Designing a minibinder against an Opisthorchiidae MD-2-related lipid-recognition domain-containing protein

Target sequence: MLNLKNLLKFGSIFCALSTSRAVTFRDCGSVGATVSSVFIAPCNEDPCVLFRNTPASIRIEFRAVIDIDATRSTALGSFGNERMRVTLPTNGVCGRVNPSCLLRAGETYNYIFNAMVPGGVRRGPMLVRWELLKRNGQMFLCFDFVVMIQ

Starting binder, 69 residues: MKLKYLKLKKVEVVYDKEDKILYFFLTAKAKSEKQADEYEEEAEEIYEEIAEALKDIPNLEIQLFLFIN

Predicted starting complex, target first:
Amino acid sequence: MLNLKNLLKFGSIFCALSTSRAVTFRDCGSVGATVSSVFIAPCNEDPCVLFRNTPASIRIEFRAVIDIDATRSTALGSFGNERMRVTLPTNGVCGRVNPSCLLRAGETYNYIFNAMVPGGVRRGPMLVRWELLKRNGQMFLCFDFVVMIQ
Amino acid sequence: MKLKYLKLKKVEVVYDKEDKILYFFLTAKAKSEKQADEYEEEAEEIYEEIAEALKDIPNLEIQLFLFIN
Repeated sequence: MLNLKNLLKFGSIFCALSTSRAVTFRDCGSVGATVSSVFIAPCNEDPCVLFRNTPASIRIEFRAVIDIDATRSTALGSFGNERMRVTLPTNGVCGRVNPSCLLRAGETYNYIFNAMVPGGVRRGPMLVRWELLKRNGQMFLCFDFVVMIQ
Repeated sequence: MKLKYLKLKKVEVVYDKEDKILYFFLTAKAKSEKQADEYEEEAEEIYEEIAEALKDIPNLEIQLFLFIN
């Protein structure tokens, strides 16, 4: 145990972790907050290449402009000129937004979501739209980005 | 619960014991964007019912994915 801890202090485990990358994104109608950065892991290029049946994570750094009680998020993956789409229905936000889901004007927060890339998703470029919602159901954060599904 | 619009072609349930995530993969076919929107709304209701039914299980995360072909 002690020898393993000393070895790990040189970043062996840290170097074995997946890489994270800031990706190009587009605001799609945020009101009351501003997205600063979108990070995806694992990601070595933009658009990120994500493999089906492997884990992936997204981290959204954003600043609140007003006080917001953040409660829900939704995400939609779509394939441009096709009717196919993948939907992540509403899920809870509190516990995924750090340091708090009770947002104060002027403060910076991080939303983190981890999931398995579903095996049933189509390969190729997928446009993802992600939304965060207030308690009253109004969207306060919206952003688009592209991933390459393999 | 009775589904008003959603006609499921496939349901797959997978438990990830390591991360304690219970996945629901639902597949349906929609003839139009309107029908797809209706299916998505109903999928949200399904998610909420599952989450409520399992709310007392500590550290369990529910994720539901709807595939519309």

The site centres on the target's strand residues Glu82 to Val86 and Phe113 to Val117, and the loops that follow each, including Pro118 to Arg122. The binder faces it with a helix and a sheet. All structures and effects on binding come from computation, with nothing tested in the laboratory. Each design is built from and compared with the reference, the best design so far.

What happens with histidine in place of Tyr23, on the binder's second strand?

Result: Predicted binding is weaker. Tyrosine rests against the target's Met116 and hydrogen bonds to its backbone. The shorter histidine may be unable to do both, but the model cannot place this binder with confidence.

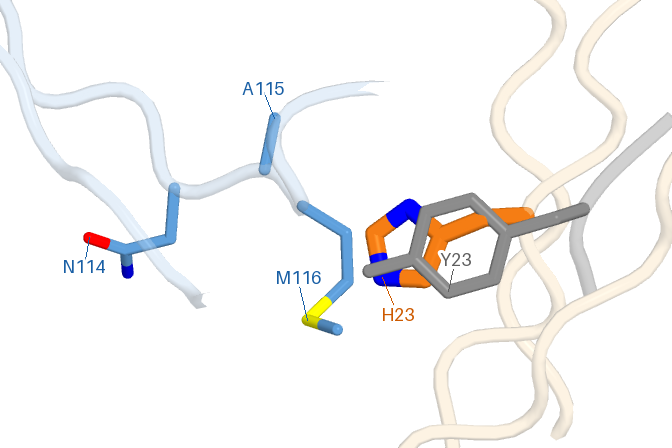
Histidine in place of Tyr23 near the target's Met116, with the old side chain gray, the new one orange and target residues blue. Throughout, dashed lines are the polar contacts of just the one model drawn; the text follows the consensus of the predictions, so the two can differ.

How does the binder fare with isoleucine in place of Ala43, in its helix?

Result: The change is predicted to be very harmful. Ala43 has no steady contact with the target, and the variant has no reliable pose, so contacts offer no explanation. A bulky, branched side chain might disturb the helix's packing.

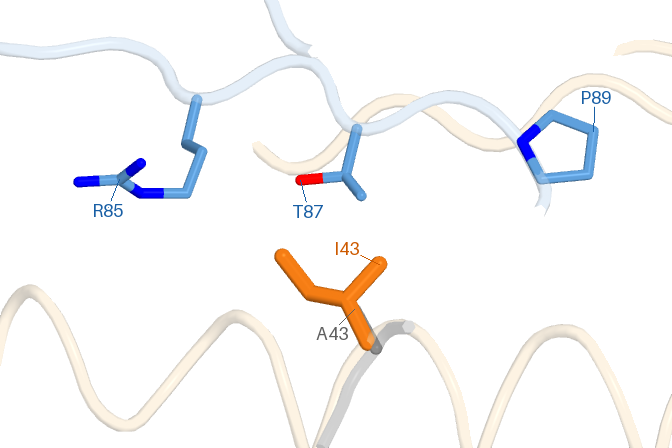
Isoleucine in place of Ala43, with the target's Arg85, Thr87 and Pro89.

What about tyrosine in place of Glu40, in the helix, with aspartate in place of Glu61, on the third strand?

Result: This design scores far below the reference. The two glutamates form salt bridges with the target's Arg85 and Arg96, respectively. Tyrosine removes one charge and aspartate shortens the reach of the other. The new pose is uncertain, and neither change can be blamed alone.

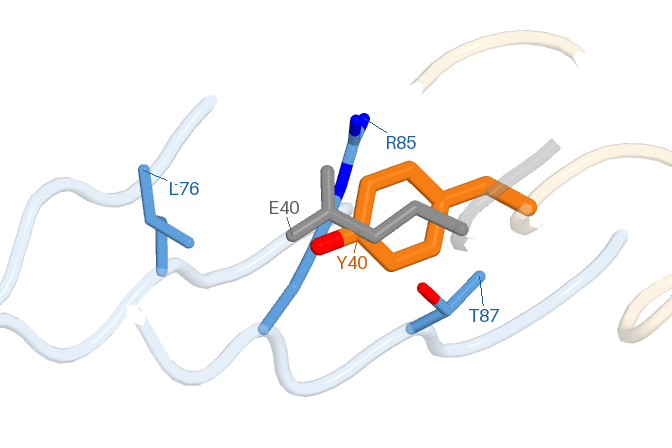
Tyrosine in place of Glu40, with the target's Leu76, Arg85 and Thr87.

What follows from two helix changes, aspartate in place of Glu40 and methionine in place of Glu48?

Result: A weaker binder is expected. Glu40 pairs with the target's Arg85, while Glu48 only grazes its Arg72. Shortening one acid and removing another may suit these arginines less well, though no dependable pose emerges and the effects cannot be separated.

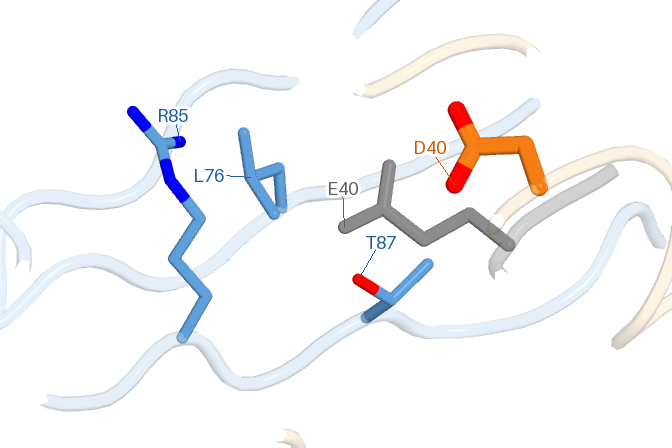
Aspartate in place of Glu40, with the target's Leu76, Arg85 and Thr87.

What does tyrosine do in place of Phe67, on the third strand?

Result: Predicted binding is stronger, and this design becomes the reference. Phenylalanine lies against the target's Pro118, Gly120 and Val121. Tyrosine keeps the last two, trades Pro118 for Val86 and hydrogen bonds to the backbone of the target's Arg122. The gain probably comes from adding a polar anchor while keeping the ring.

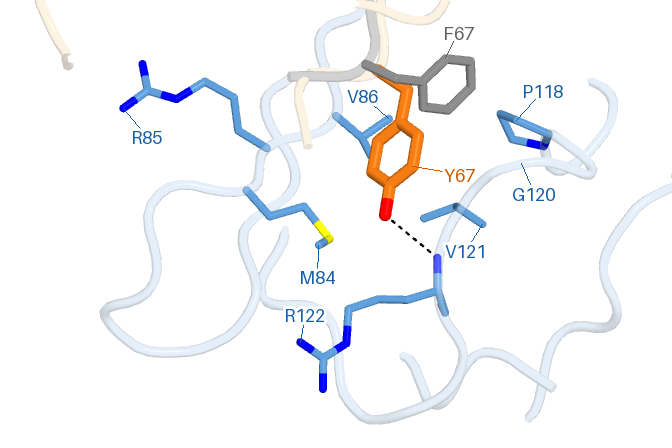
Tyrosine in place of Phe67, with the target's Val86 and Gly120 to Arg122.

How does the third strand take tyrosine in place of Ile62 together with methionine in place of Gln63?

Result: The pair is predicted to be very harmful. Ile62 has no steady target contact, but Gln63 touches the target's Phe113 and hydrogen bonds to the backbone of its Asn114. Methionine lacks the amide for that bond. With no trustworthy pose, the tyrosine remains a suspect too.

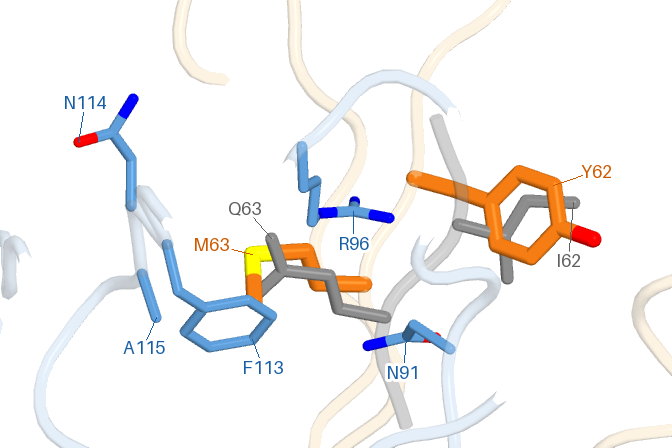
Methionine in place of Gln63 and tyrosine in place of Ile62, laid onto the earlier pose near the target's Phe113 and Asn114.

What is the effect of isoleucine in place of Phe65 and aspartate in place of Ile68, on the same strand?

Result: Predicted binding is much weaker. Phe65 sits against the target's Leu88 and Pro118, while Ile68 contacts the target's Arg85 and pairs with its backbone. Losing the broad ring may matter, as may aspartate's poor fit to strands, but the variant cannot be positioned reliably.

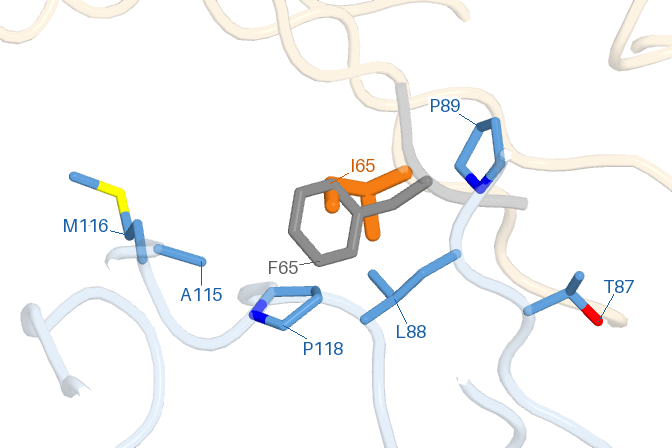
Isoleucine in place of Phe65, laid onto the earlier pose near the target's Leu88 and Pro118.

What happens with lysine in place of Leu64, also on the third strand?

Result: The change is predicted to be harmless, though it is not kept. Leucine leans on the target's Pro89, whereas lysine only brushes Thr87 to Pro89. The binder's Gln63 picks up the proline contact, which may compensate.

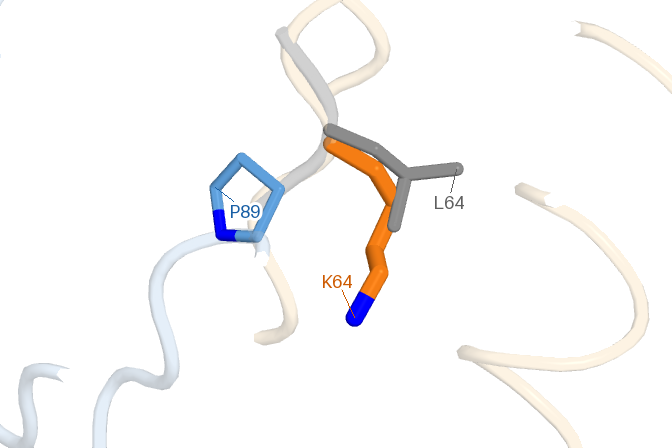
Lysine in place of Leu64, with the target's Pro89.

What does arginine do in place of Asn69, the binder's last residue?

Result: This design scores above the reference and replaces it. Asparagine hardly reaches the target's Arg83 and Met84. Arginine lies against the target's Glu82, where its length and positive charge plausibly suit the acid. The binder's Gln63 also gains contact with the target's Leu88.

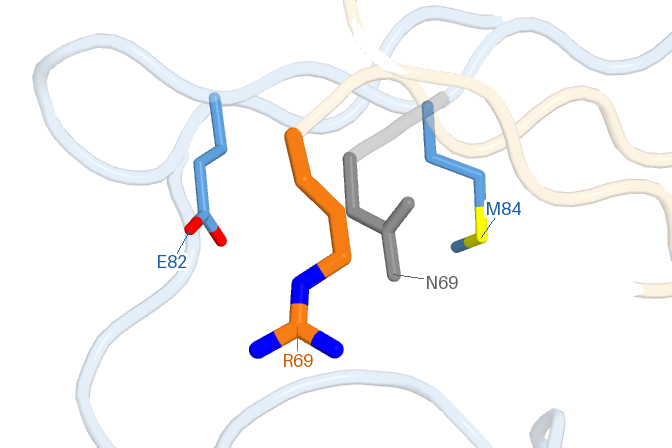
Arginine in place of Asn69, with the target's Glu82 and Met84.

What about glutamate in place of Asp19, in a loop, with leucine in place of Phe25, on the second strand?

Result: A stronger binder is expected, and both changes enter the reference. Glu19 reaches the target's Pro55, where aspartate had no steady contact. Position 25 moves from the target's Met116 and Pro118 to its Pro118, Gly120 and Val121. The binder's Asp16 and Ile21 now meet Met116, and its Glu12 bonds to the Gly120 backbone, although Tyr23 loses its bond to Met116. The sheet seems to settle differently, but neither change earns the credit alone.

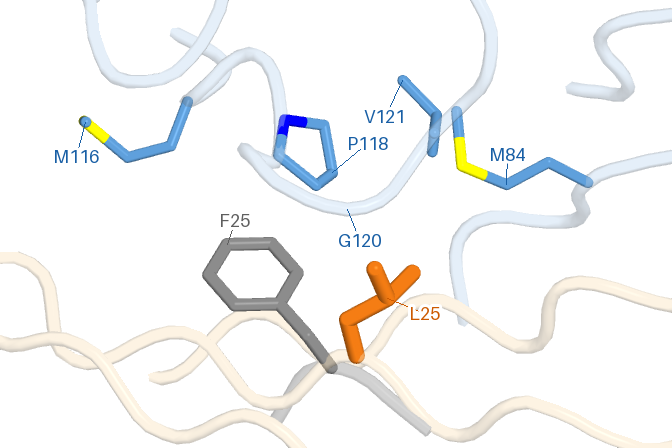
Leucine in place of Phe25, with the target's Met116, Pro118, Gly120 and Val121.

How does the binder fare with glycine in place of Phe65 and glutamate in place of Leu66?

Result: Predicted binding is far weaker. Phe65 now covers the target's Met84, Val86 and Pro118, while glycine merely skims Arg85 and Val86. Position 66 keeps its backbone hydrogen bond with the target's Arg85. The emptied hydrophobic patch is the likelier cause, though the changes are not tested apart.

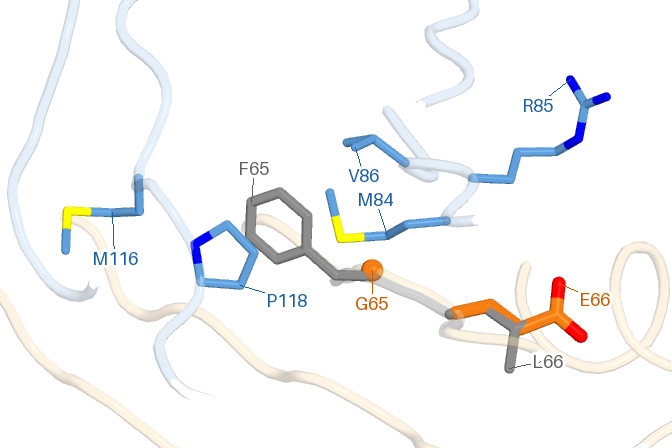
Glycine in place of Phe65 and glutamate in place of Leu66, with the target's Met84 to Val86 and Pro118.

What follows from asparagine in place of Arg69, restoring the original residue?

Result: The reversal is predicted to be very harmful. Arginine by now forms a salt bridge with the target's Glu82, while asparagine only grazes Met84. The binder shifts, losing contacts with the target's Pro55 and Gly120. This suggests that the terminal charge pair helps hold the whole pose.

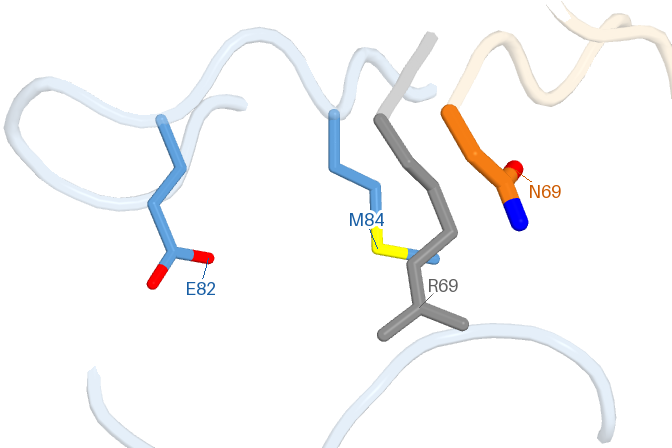
Asparagine in place of Arg69, with the target's Glu82 and Met84.

What is the effect of histidine in place of Tyr67?

Result: This design scores far below the reference. Both residues touch the target's Glu82 and Met84 and hydrogen bond to Glu82. Histidine adds the target's Phe79 but loses Val121 and the bond to the Arg122 backbone. Tyrosine's length apparently lets it bridge the target's strand and loop.

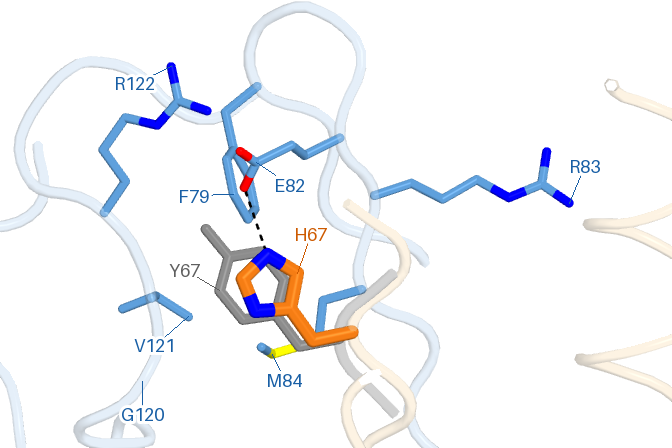
Histidine in place of Tyr67, with the target's Phe79, Glu82, Met84, Val121 and Arg122.

How does the third strand take tryptophan in place of Leu66?

Result: Predicted binding is weaker. The backbone bond with the target's Arg85 survives, but the large ring adds no contact. The binder's Glu44 loses its salt bridge with the target's Arg72, and Tyr67 leaves the target's Met84, so the bulk may be nudging the interface.

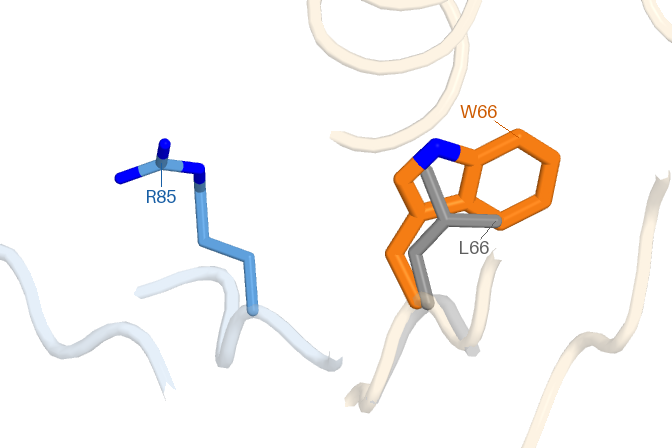
Tryptophan in place of Leu66, with the target's Arg85.

What happens with glycine in place of Asp16, on the first strand?

Result: Predicted binding is about the same, and the reference stands. Aspartate touches the target's Met116 and glycine does not, but the binder's Glu19 takes over. This contact appears replaceable.

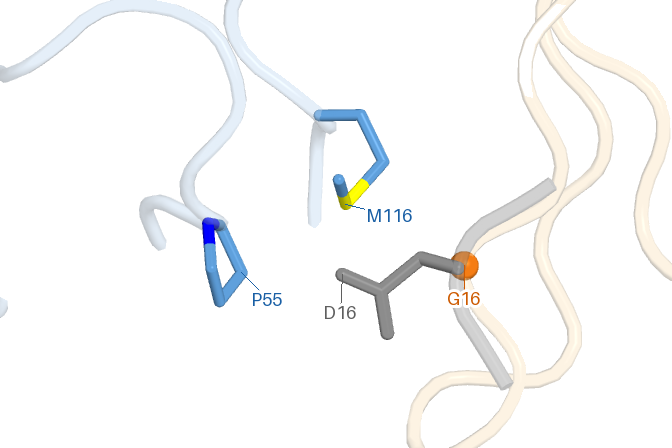
Glycine in place of Asp16, with the target's Pro55 and Met116.

What does threonine do in place of Leu25?

Result: A much weaker binder is expected. Leucine nestles against the target's Pro118, Gly120 and Val121, whereas threonine scarcely reaches Pro118. The binder's Glu12, Asp16 and Glu19 lose contacts too. Threonine is probably too short and polar for a loop that accommodates leucine or phenylalanine.

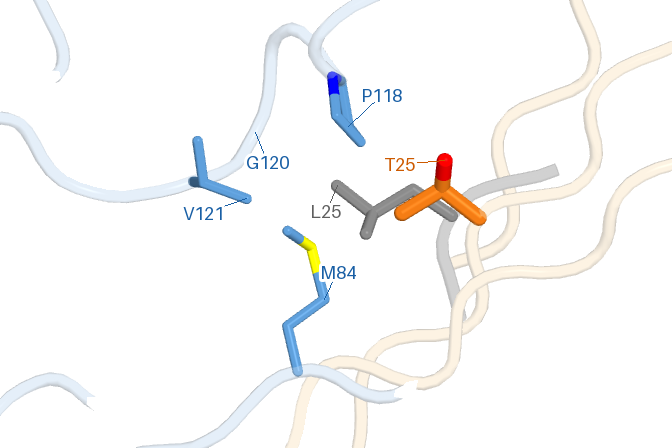
Threonine in place of Leu25, with the target's Pro118, Gly120 and Val121.

What about threonine in place of Tyr23 together with aspartate in place of Glu40?

Result: Together they are predicted to be very harmful. Tyr23 now lies on the target's Met116 and Pro118 and hydrogen bonds to Asn53 and the Gly119 backbone. Threonine keeps none of this. Asp40 retains the salt bridge with the target's Arg85 but loses the one with Arg83. Both shortenings may contribute.

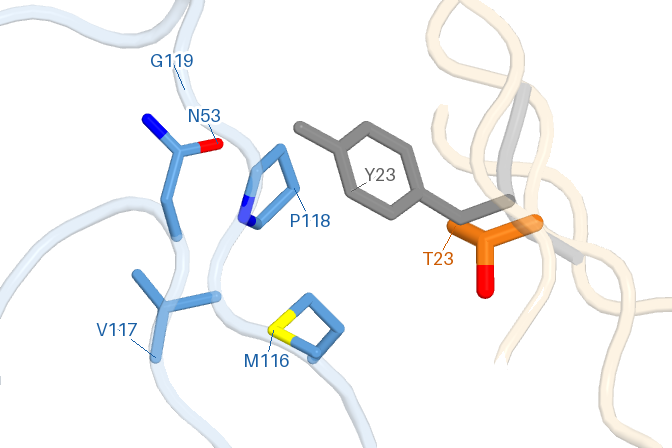
Threonine in place of Tyr23, with the target's Asn53 and Met116 to Gly119.

How does the binder fare with alanine in place of Val14, on the first strand?

Result: It scores about level with the reference and is not kept. Valine only brushes the target's Asn53 and alanine has no steady contact, so there seems little to lose.

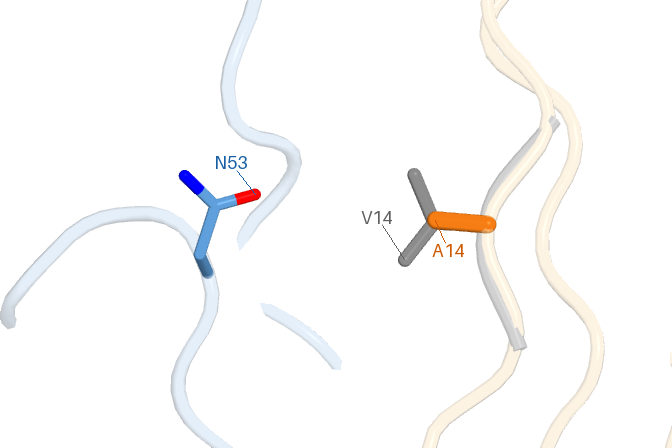
Alanine in place of Val14, with the target's Asn53.

What is the effect of glutamine in place of Glu61?

Result: The change is predicted to be harmless, and the reference stays. The salt bridge with the target's Arg96 gives way to faint contacts with Arg96, Phe113 and Asn114. That charge pair evidently adds little in the model.

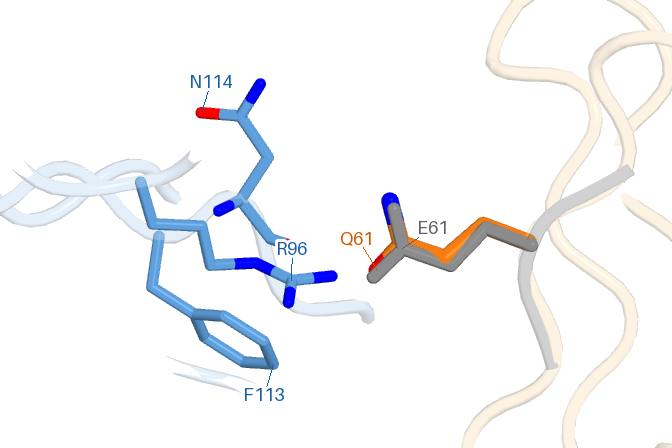
Glutamine in place of Glu61, with the target's Arg96, Phe113 and Asn114.

The best design carries Glu19, Leu25, Tyr67 and Arg69. Its predicted binding is much stronger than the starting binder's, and its interface is modelled with confidence.

Final sequence: MKLKYLKLKKVEVVYDKEEKILYFLLTAKAKSEKQADEYEEEAEEIYEEIAEALKDIPNLEIQLFLYIR

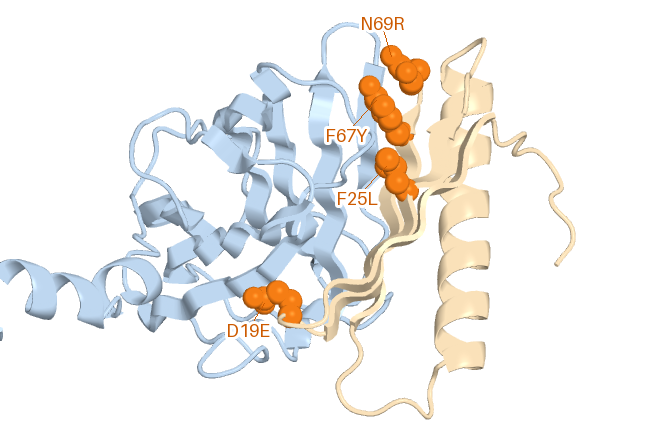
The final complex, with the target pale blue, the binder pale orange and side chains that differ from the start as orange spheres.

The predictions favor a binder whose third strand pairs, through the backbone at positions 64, 66 and 68, with the target's Thr87, Arg85 and Arg83. Around that pairing they favor tyrosine at binder position 67, bridging the target's Glu82 and Arg122, and arginine at 69, facing Glu82. The target's Pro118 loop suits a sizeable hydrophobic side chain such as leucine at 25 and a long, hydrogen-bonding tyrosine at 23. Phe65, Gln63 and Glu40 also look worth keeping, for the hydrophobic patch, the exposed backbone and the arginines respectively, although each is changed only alongside another residue.

The predictions argue against histidine at binder positions 23 or 67, threonine at 25, asparagine at 69, and added bulk at 43 or 66. Positions 14, 16, 61 and 64 each tolerate the substitution tried and appear to offer the most freedom.